The starting design was a 66-residue helical minibinder, set against two loops of a DUF4166 domain-containing protein from Ignavibacteriota.

Target sequence: MKTISDYIGETLRFFQPSVFKRFHELKANDVLIGSIQQKGFFGMLWSVTLQNKNWEIYKPSCWRTILEVREAGYEMPIASFKRDGLRSKGTLSLPKGESLKIVPHLFKGFCEITNEQGDSYMRIKLNKISWGDKAEITIEKRAEVIDKYPWIIMLAYIIILEQKQRAHSS

Starting design: SEEDAKLLEAVLVDLEHLRRFREFREDVRQMLAMSPDELLELFRRFRASGGRTPGDFIEFYRKAQQ

Predicted complex (target, then binder):
């Protein structure tokens, strides 16, 4: 089974097969490797499948500045994302004091995942107006952290999608 | 109806999620004990009143119990 770092130089893409469903697929060279299903009327929960492993990404309260991640079937979070003030940019807190930055560039149409020094591990670039091909992912360098926590790609995608939706609603 | 069943399922997913928080746990437990028709009616009244957030839904339920 490939690690996320092994996709350097390969094409990864998010698809939304139906614009009326809150379901998204992640494909590597047209091979389905993961999916995201948003659930509930309020949309506070995303079921994430990637390479036969399952997580939940969720809002732990009514505040929209925090997301948490847990393994499917467990209640305790393994990671948390908090926005830096009122910006869309934020910090992902991982076990043992490890952290990453998730940096949406909404007007440029992409999101970066970086370390605290700004070194980019991956980019998720939104396609403009399209019916199904939502995003292209570029893995920019090998990193143990993105291999150990492969769901980071799903979290970043969720964040930039929510940012796009909020910008259009205001 | 099929639309009612889909709406109920979505509301139940939200309630199950909200049950994980101590501040809502007892309210959610009571709401999950309601019949499907009663829960849907409560939710529709909440939406008709302009309610939009999960916290407001719990508060709407709390007010209805008074």
């Amino acid at each position: 089974m490939k690690t996320i770092s092994d996709y350097i130089g390969e094409t990864l893409r998010f698809f939304q097969p139906s614009v009326f469903k809150r379901f998204h697929e992640l494909k590597a060279n047209d091979v389905l490797i993961g999916s995201i299903q948003q659930k509930g009327f309020f949309g506070m929960l995303w079921s994430v499948t990637l390479q036969n492993k399952n997580w939940e990404i969720y809002k732990p309260s009514c505040w929209r500045t925090i997301l948490e991640v847990r393994e499917a079937g467990y209640e305790m979070p393994i990671a948390s994302f908090k926005r830096d003030g009122l910006r869309s940019k934020g910090t992902l807190s991982l076990p043992k004091g490890e952290s990453l930055k998730i940096v949406p560039h909404l007007f440029k149409g992409f999101c970066e995942i970086t370390n605290e020094q700004g070194d980019s591990y991956m980019r998720i670039k939104l396609n403009k107006i399209s019916w199904g091909d939502k995003a292209e992912i570029t893995i920019e360098k090998r990193a143990e952290v993105i291999d150990k926590y492969p769901w980071i790609i799903m979290l970043a995608y969720i964040i930039i999608l929510e940012q796009k939706q909020r910008a259009h609603s205001s | 109806s099929e639309e009612d069943a889909k709406l109920l399922e979505a509301v139940l997913v939200d309630l199950e999620h909200l049950r994980r928080f101590r501040e809502f746990r007892e309210d959610v437990r009571q709401m999950l004990a309601m019949s499907p028709d009663e829960l849907l009616e409560l939710f529709r009244r909440f939406r008709a009143s302009g309610g939009r957030t999960p916290g407001d839904f719990i508060e709407f339920y709390r007010k209805a119990q008074q």

The binder's first helix ran alongside the target's Lys39 to Met44, with its Asp14 hydrogen bonding to the backbone of target Phe41 and Phe42. Side chains from the first, third and fourth helices gathered around those two rings, while binder His17 and Phe21 reached the target loop running from Lys59 to Trp63. All structures here were modeled, and every effect on binding is a prediction drawn from them rather than a measurement. Each design was compared with the incumbent, the best one up to that point.

The first replacement, R47M, changed an arginine in the binder's third helix that lay against the target's Phe41. The design scored above the start and became the incumbent. Met47 kept the same contact, so the likely benefit was a flexible, uncharged side chain that could cover the ring without bringing a charge next to it.

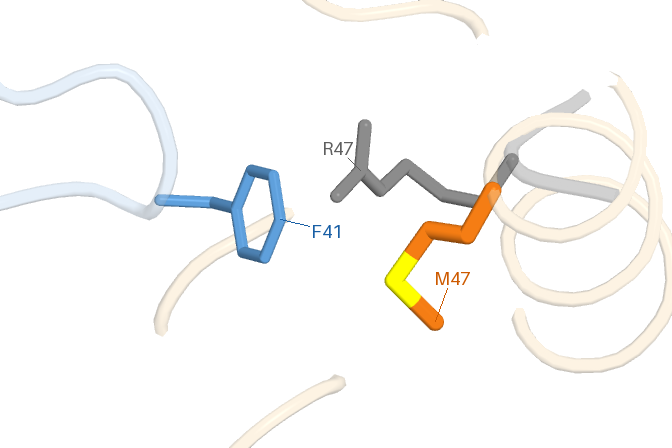
R47M beside target Phe41, with the old side chain in gray, the new one in orange and target residues in blue. Only one of the repeated predictions is pictured each time, with dashes for its possible hydrogen bonds; the text follows the consensus of the predictions, so the two can differ.

The next design combined R20Y, F24L, P54I and F57E. Binder Arg20 had formed a salt bridge with target Glu75, Phe24 had touched target Cys62, and Pro54 and Phe57 had both rested against target Phe42, with Pro54 also reaching Met44. It ranked far lower, and no reliable placement on the target emerged. A carboxylate beside Phe42 was a plausible liability, though any of the four changes could have contributed.

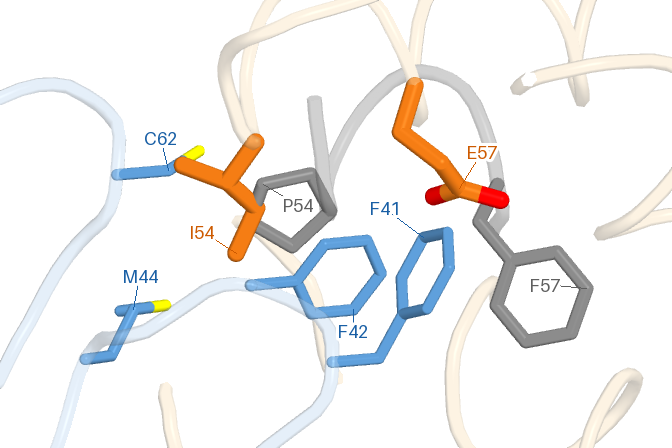
P54I and F57E with target Phe41, Phe42, Met44 and Cys62.

F43K put lysine in the third helix, where the binder's phenylalanine had contacted both Phe41 and Phe42 of the target. This design fell far below the incumbent, and its binding mode could not be modeled with confidence. Exchanging an aromatic ring for a charge probably spoiled the hydrophobic pocket that received both target rings, and may also have disturbed the binder's core.

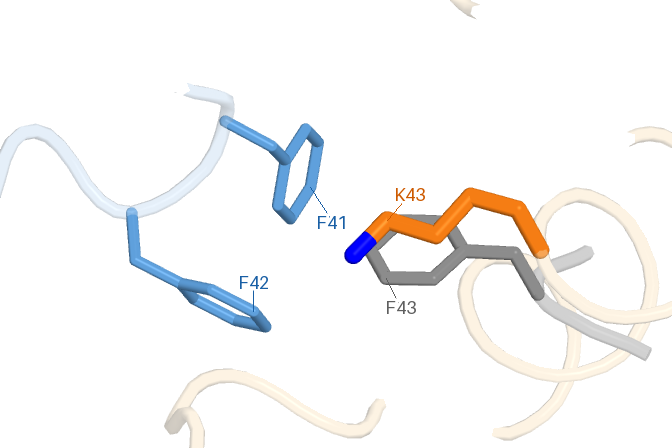
F43K next to target Phe41 and Phe42.

A10M, D14Y, F21M and R52L were tried together. In the binder, Ala10 had sat against target Gly40 and Phe41, Asp14 had bonded to that loop's backbone, Phe21 had met target Pro60 and Ser61, and Arg52 had only grazed target Phe42. The result ranked far lower, with no dependable pose. Tyrosine could hardly reproduce the short carboxylate's backbone bonds, which made D14Y a suspect, but its effect was not isolated.

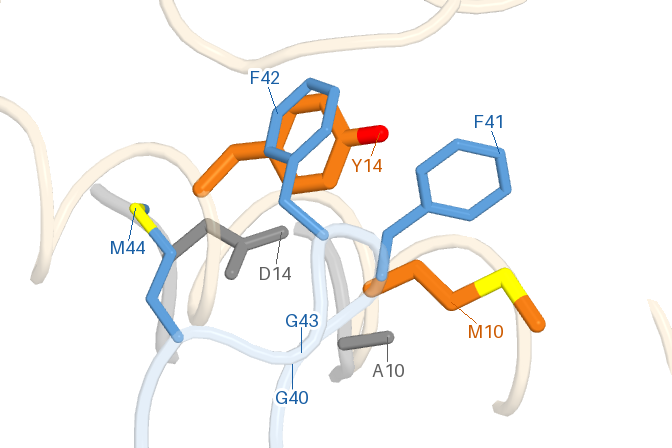
D14Y and A10M, overlaid on the earlier design's pose, with target Gly40 through Met44.

Another design carried L7V, A10G, G55L and F57L. Binder Leu7 and Ala10 had flanked the target's Phe41, Gly55 had brushed its Cys62, and Phe57 had leaned on its Phe42. It scored far below the incumbent. Val7 no longer reached the target, Gly10 scarcely did, and binder Phe43 lost touch with Phe42, although Leu57 still met that ring. New contacts from binder Leu55 and Phe24 to target Trp63 apparently could not make up for the thinner cover around the phenylalanines.

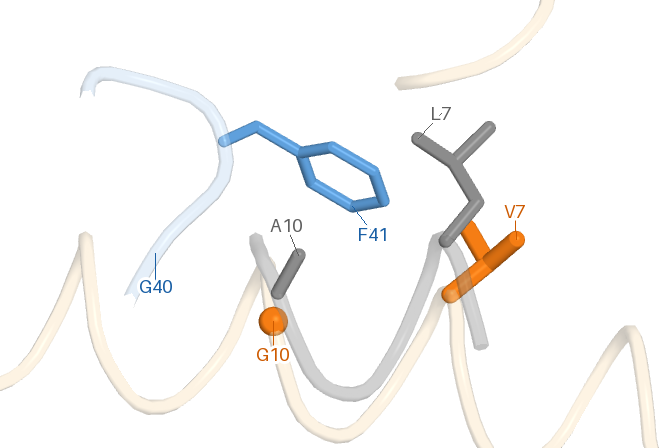
A10G and L7V near target Gly40 and Phe41.

F21M was then tested alone, in the loop after the binder's first helix, where phenylalanine had lain against target Pro60 and Ser61. The design ranked higher and took over as the incumbent. Met21 preserved those contacts and extended to target Cys62, perhaps because it followed the loop's contour better than a rigid ring. The earlier four-replacement design containing F21M had therefore probably suffered from its other changes.

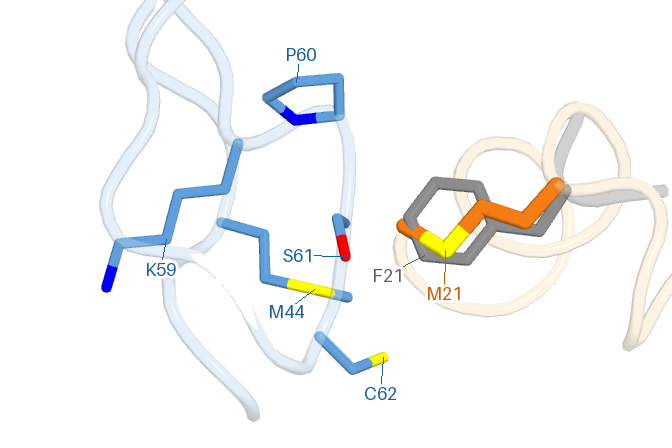
F21M with target Met44 and Lys59 through Cys62.

F24M made the same exchange farther along that binder loop, at a residue in contact with the target's Cys62. It scored below the incumbent. Met24 only skimmed Cys62, and binder Met21 shifted from target Ser61 and Cys62 toward Tyr58. Despite small gains elsewhere, the looser fit around Cys62 may have explained the drop.

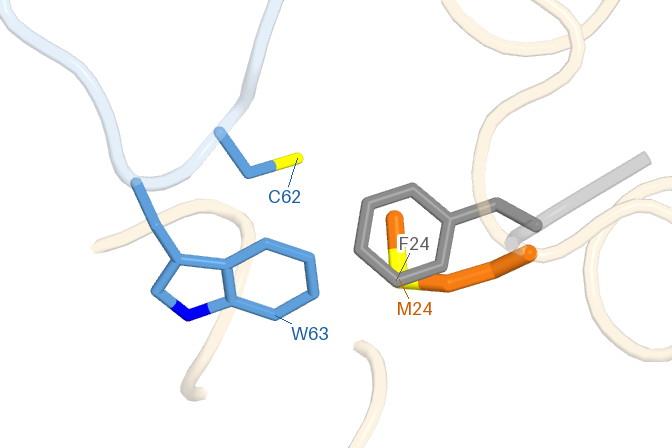
F24M beside target Cys62 and Trp63.

With A10Y, tyrosine replaced the small first-helix residue tucked against target Gly40 and Phe41. The design ranked lower. Tyr10 touched the same residues and gained no new partner, so the contacts offered no clear explanation. A bulky ring may have been awkward so close to the target's backbone.

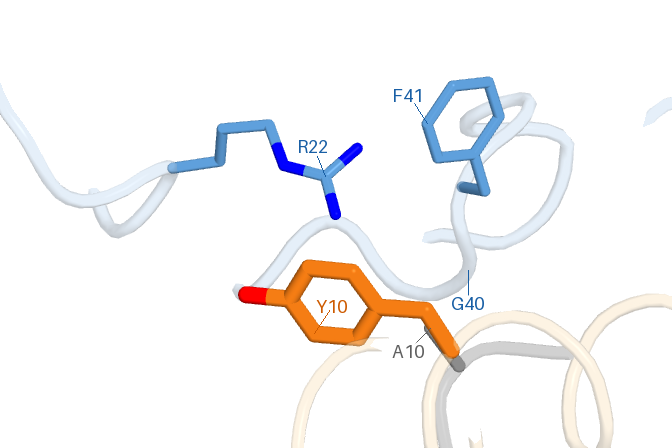
A10Y with target Arg22, Gly40 and Phe41.

P54N changed the proline at the start of the binder's fourth helix, which had nestled among target Phe42, Met44 and Cys62. It ranked far below the incumbent and had no trustworthy bound arrangement. A polar amide was probably a poor match for that nonpolar patch, and the proline's rigid ring may also have helped shape the helix end.

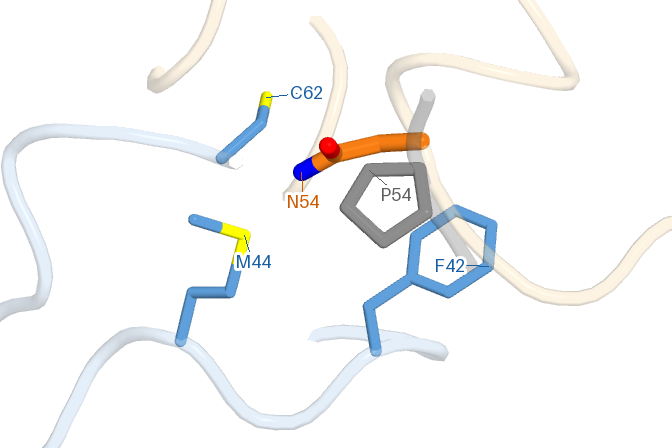
P54N among target Phe42, Met44 and Cys62.

The following design brought together L7Q, L18F, R20I and F46Y. Binder Leu7, Leu18 and Phe46 had contacted target Phe41, Met44 and Phe42 respectively, while Arg20 had lain against target Glu75 and near the like charge of Arg70. The combination scored far lower, and its position on the target was uncertain. Polar groups beside the two rings, or crowding at Met44, could each have been responsible.

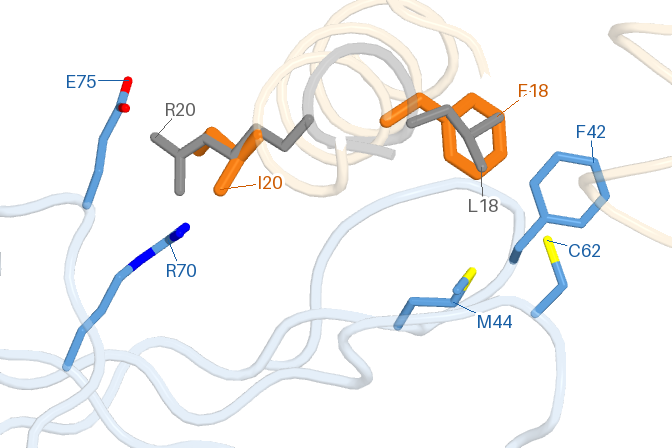
L18F and R20I with target Phe42, Met44, Cys62, Arg70 and Glu75.

K6E, A10Q, L18M and F24V formed the next set. Binder Lys6 had made no lasting contact, Ala10 had adjoined target Gly40 and Phe41, Leu18 had touched target Met44, and Phe24 had touched target Cys62. This design ranked higher, and all four replacements passed into the new incumbent.

Glu6 also stayed clear of the target. Binder Gln10 hydrogen bonded to target Arg22 and the backbone of Gly40, and its main chain bonded to that of Phe41. Met18 added contact with target Cys62, and Val24 with Trp63. The binder's fourth helix engaged as well, with Gly55 bonding backbone to backbone with Cys62, Ile58 resting against Trp63 and Glu59 hydrogen bonding to it. Binder Met21 lost Cys62, while Arg20 moved away from target Arg70. A broader hold on both loops was a likely cause, though no single replacement could be credited.

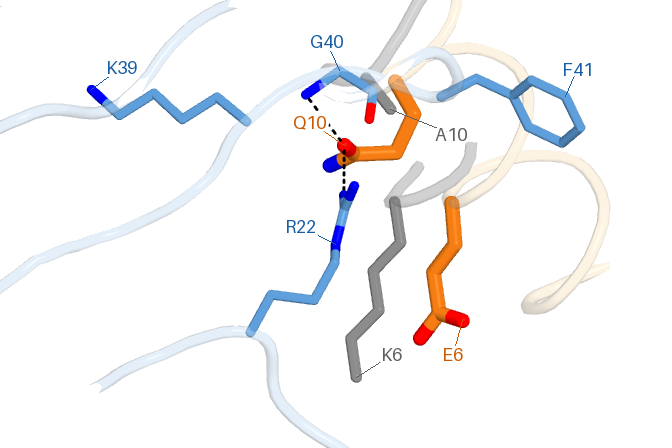
A10Q and K6E with target Arg22, Lys39, Gly40 and Phe41.

M21N, P54V, G55V and E59I came next. Binder Met21 had covered target Pro60 and Ser61, Pro54 had occupied the patch by target Phe42, and Gly55 and Glu59 had bonded to target Cys62 and Trp63 respectively. The design landed far below the incumbent. Val54 retained the proline's partners and Val55 touched Trp63, but both of those hydrogen bonds vanished, Asn21 made only glancing contact, and binder Met18 lost Cys62. The added bulk at position 55 may have held the target loop away.

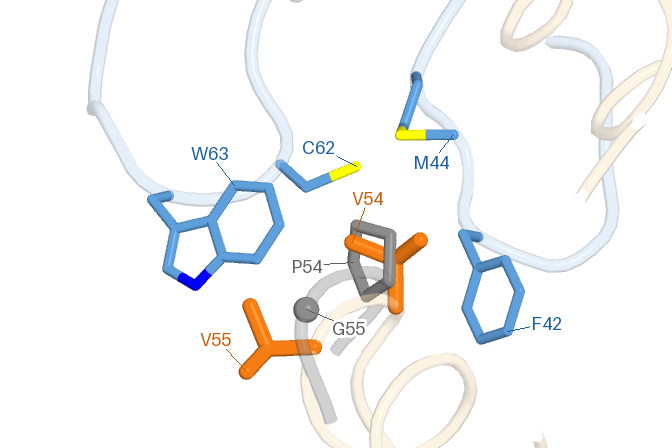
P54V and G55V with target Phe42, Met44, Cys62 and Trp63.

A further design combined Q10L, D14W, T53L and P54Y. Binder Gln10 and Asp14 had hydrogen bonded along the target's Gly40 to Phe42, Thr53 had lightly touched Phe42, and Pro54 had fitted between target Phe42, Met44 and Cys62. It ranked far lower, without a credible docked structure. Large aromatics in two close-fitting sites, together with the loss of the aspartate's bonds, probably left the loop unable to seat.

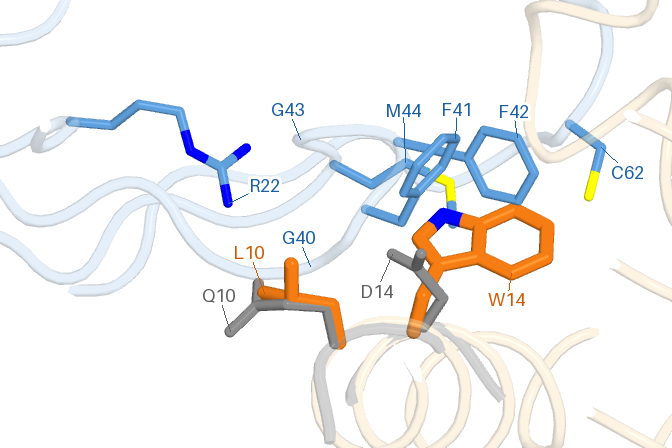
D14W and Q10L, overlaid on the earlier design's pose, with target Arg22, Gly40 through Met44, and Cys62.

D27S altered a residue in the binder's second helix that had no regular contact with the target. The design scored about level with the incumbent, which was retained. Ser27 was likewise out of reach. Binder Arg20 lost its salt bridge to target Glu75 and binder Glu23 slipped off target Trp63, suggesting that neither contact mattered much.

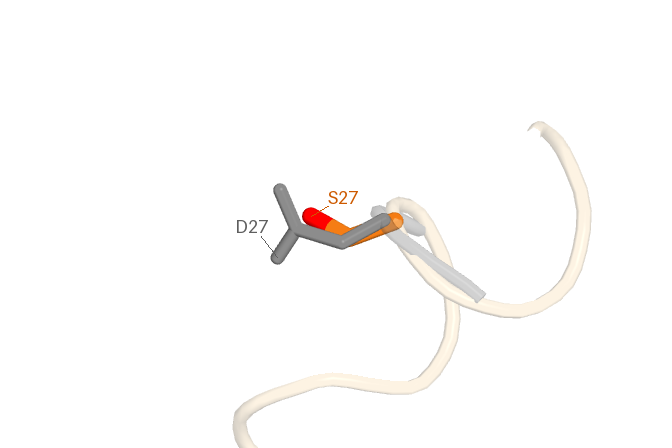
D27S, with no target residue close enough to be drawn.

Q10P removed the binder side chain that had hydrogen bonded to target Arg22 and Gly40. Its rank was essentially unchanged, and Gln10 stayed. Pro10 still lay against target Gly40 and Phe41 and kept the main-chain bond to Phe41. The glutamine's side-chain bonds thus seemed dispensable, with a close approach to the loop perhaps counting for more.

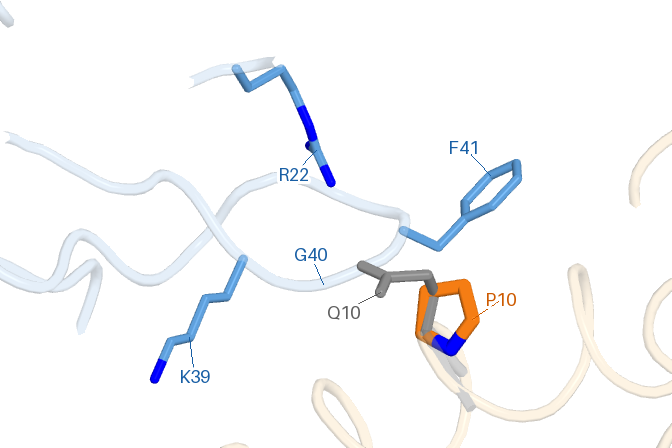
Q10P with target Arg22, Lys39, Gly40 and Phe41.

M21T shortened the binder residue lying over target Pro60 and Ser61. The design scored much the same as the incumbent and was not carried forward. Thr21 touched only Pro60, while binder Met18 picked up target Phe42 and Arg20 formed a salt bridge with target Glu56. By this stage, a long side chain at position 21 appeared unnecessary.

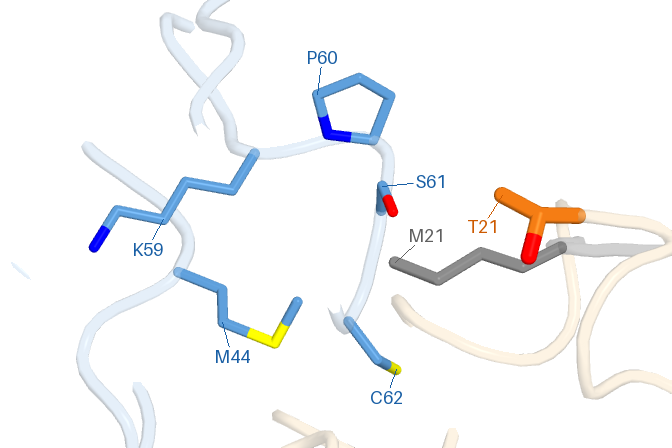
M21T with target Met44 and Lys59 through Cys62.

V24A trimmed the binder side chain that met target Cys62 and Trp63. It ranked neither clearly higher nor lower, so the incumbent stood. Ala24 was hardly in contact with Cys62, but binder Met21 regained that residue and Glu23 hydrogen bonded to target Ser61. These neighbors may have compensated, whereas Met21 had drawn away from Cys62 in the F24M design.

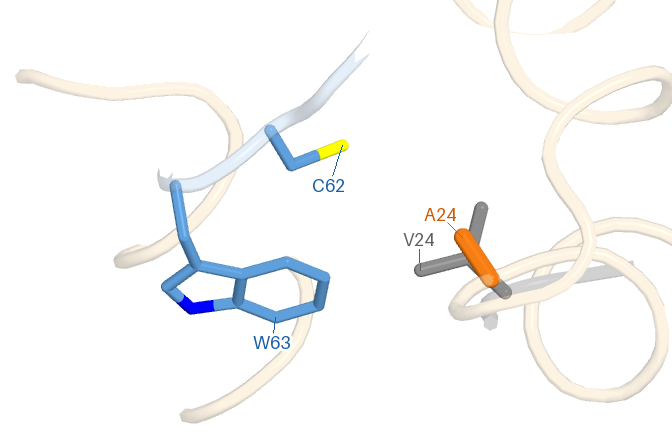
V24A beside target Cys62 and Trp63.

The best design overall was the one that added K6E, A10Q, L18M and F24V to R47M and F21M. It ranked far higher than the start, and its interface was predicted with confidence.

Final design: SEEDAELLEQVLVDLEHMRRMREVREDVRQMLAMSPDELLELFRRFMASGGRTPGDFIEFYRKAQQ

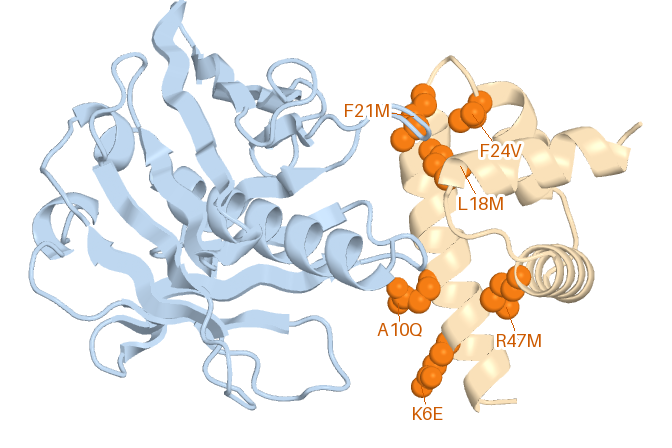
The final complex, with the target in pale blue, the binder in pale orange and the side chains that differ from the start as orange spheres.

The predictions favored, above all, a hydrophobic enclosure for the target's Phe41 and Phe42, built from binder Leu7, Phe43, Phe46, Met47, Pro54 and Phe57. The clearest evidence came from single replacements, which supported phenylalanine over lysine at 43, methionine over arginine at 47 and proline over asparagine at 54. Binder Asp14 bonded to the backbone of the same target loop, and both designs that put an aromatic there ranked far lower, though each carried other changes. Position 10 accepted glutamine or proline about equally, while tyrosine did worse than alanine.

At the target's Lys59 to Trp63 loop, the favored arrangement had binder His17 and Gly55 bonding to the backbone, Met18 bridging target Met44 and Cys62, and Ile58 and Glu59 meeting Trp63, although none of these was tested alone. The neighboring binder loop was more tolerant, taking methionine or threonine at 21 and valine or alanine at 24, though methionine at 24 scored below phenylalanine. The models argued against charged or polar side chains in the phenylalanine pocket and, less directly, against added bulk at binder positions 14, 54 and 55, where the target's loops came close.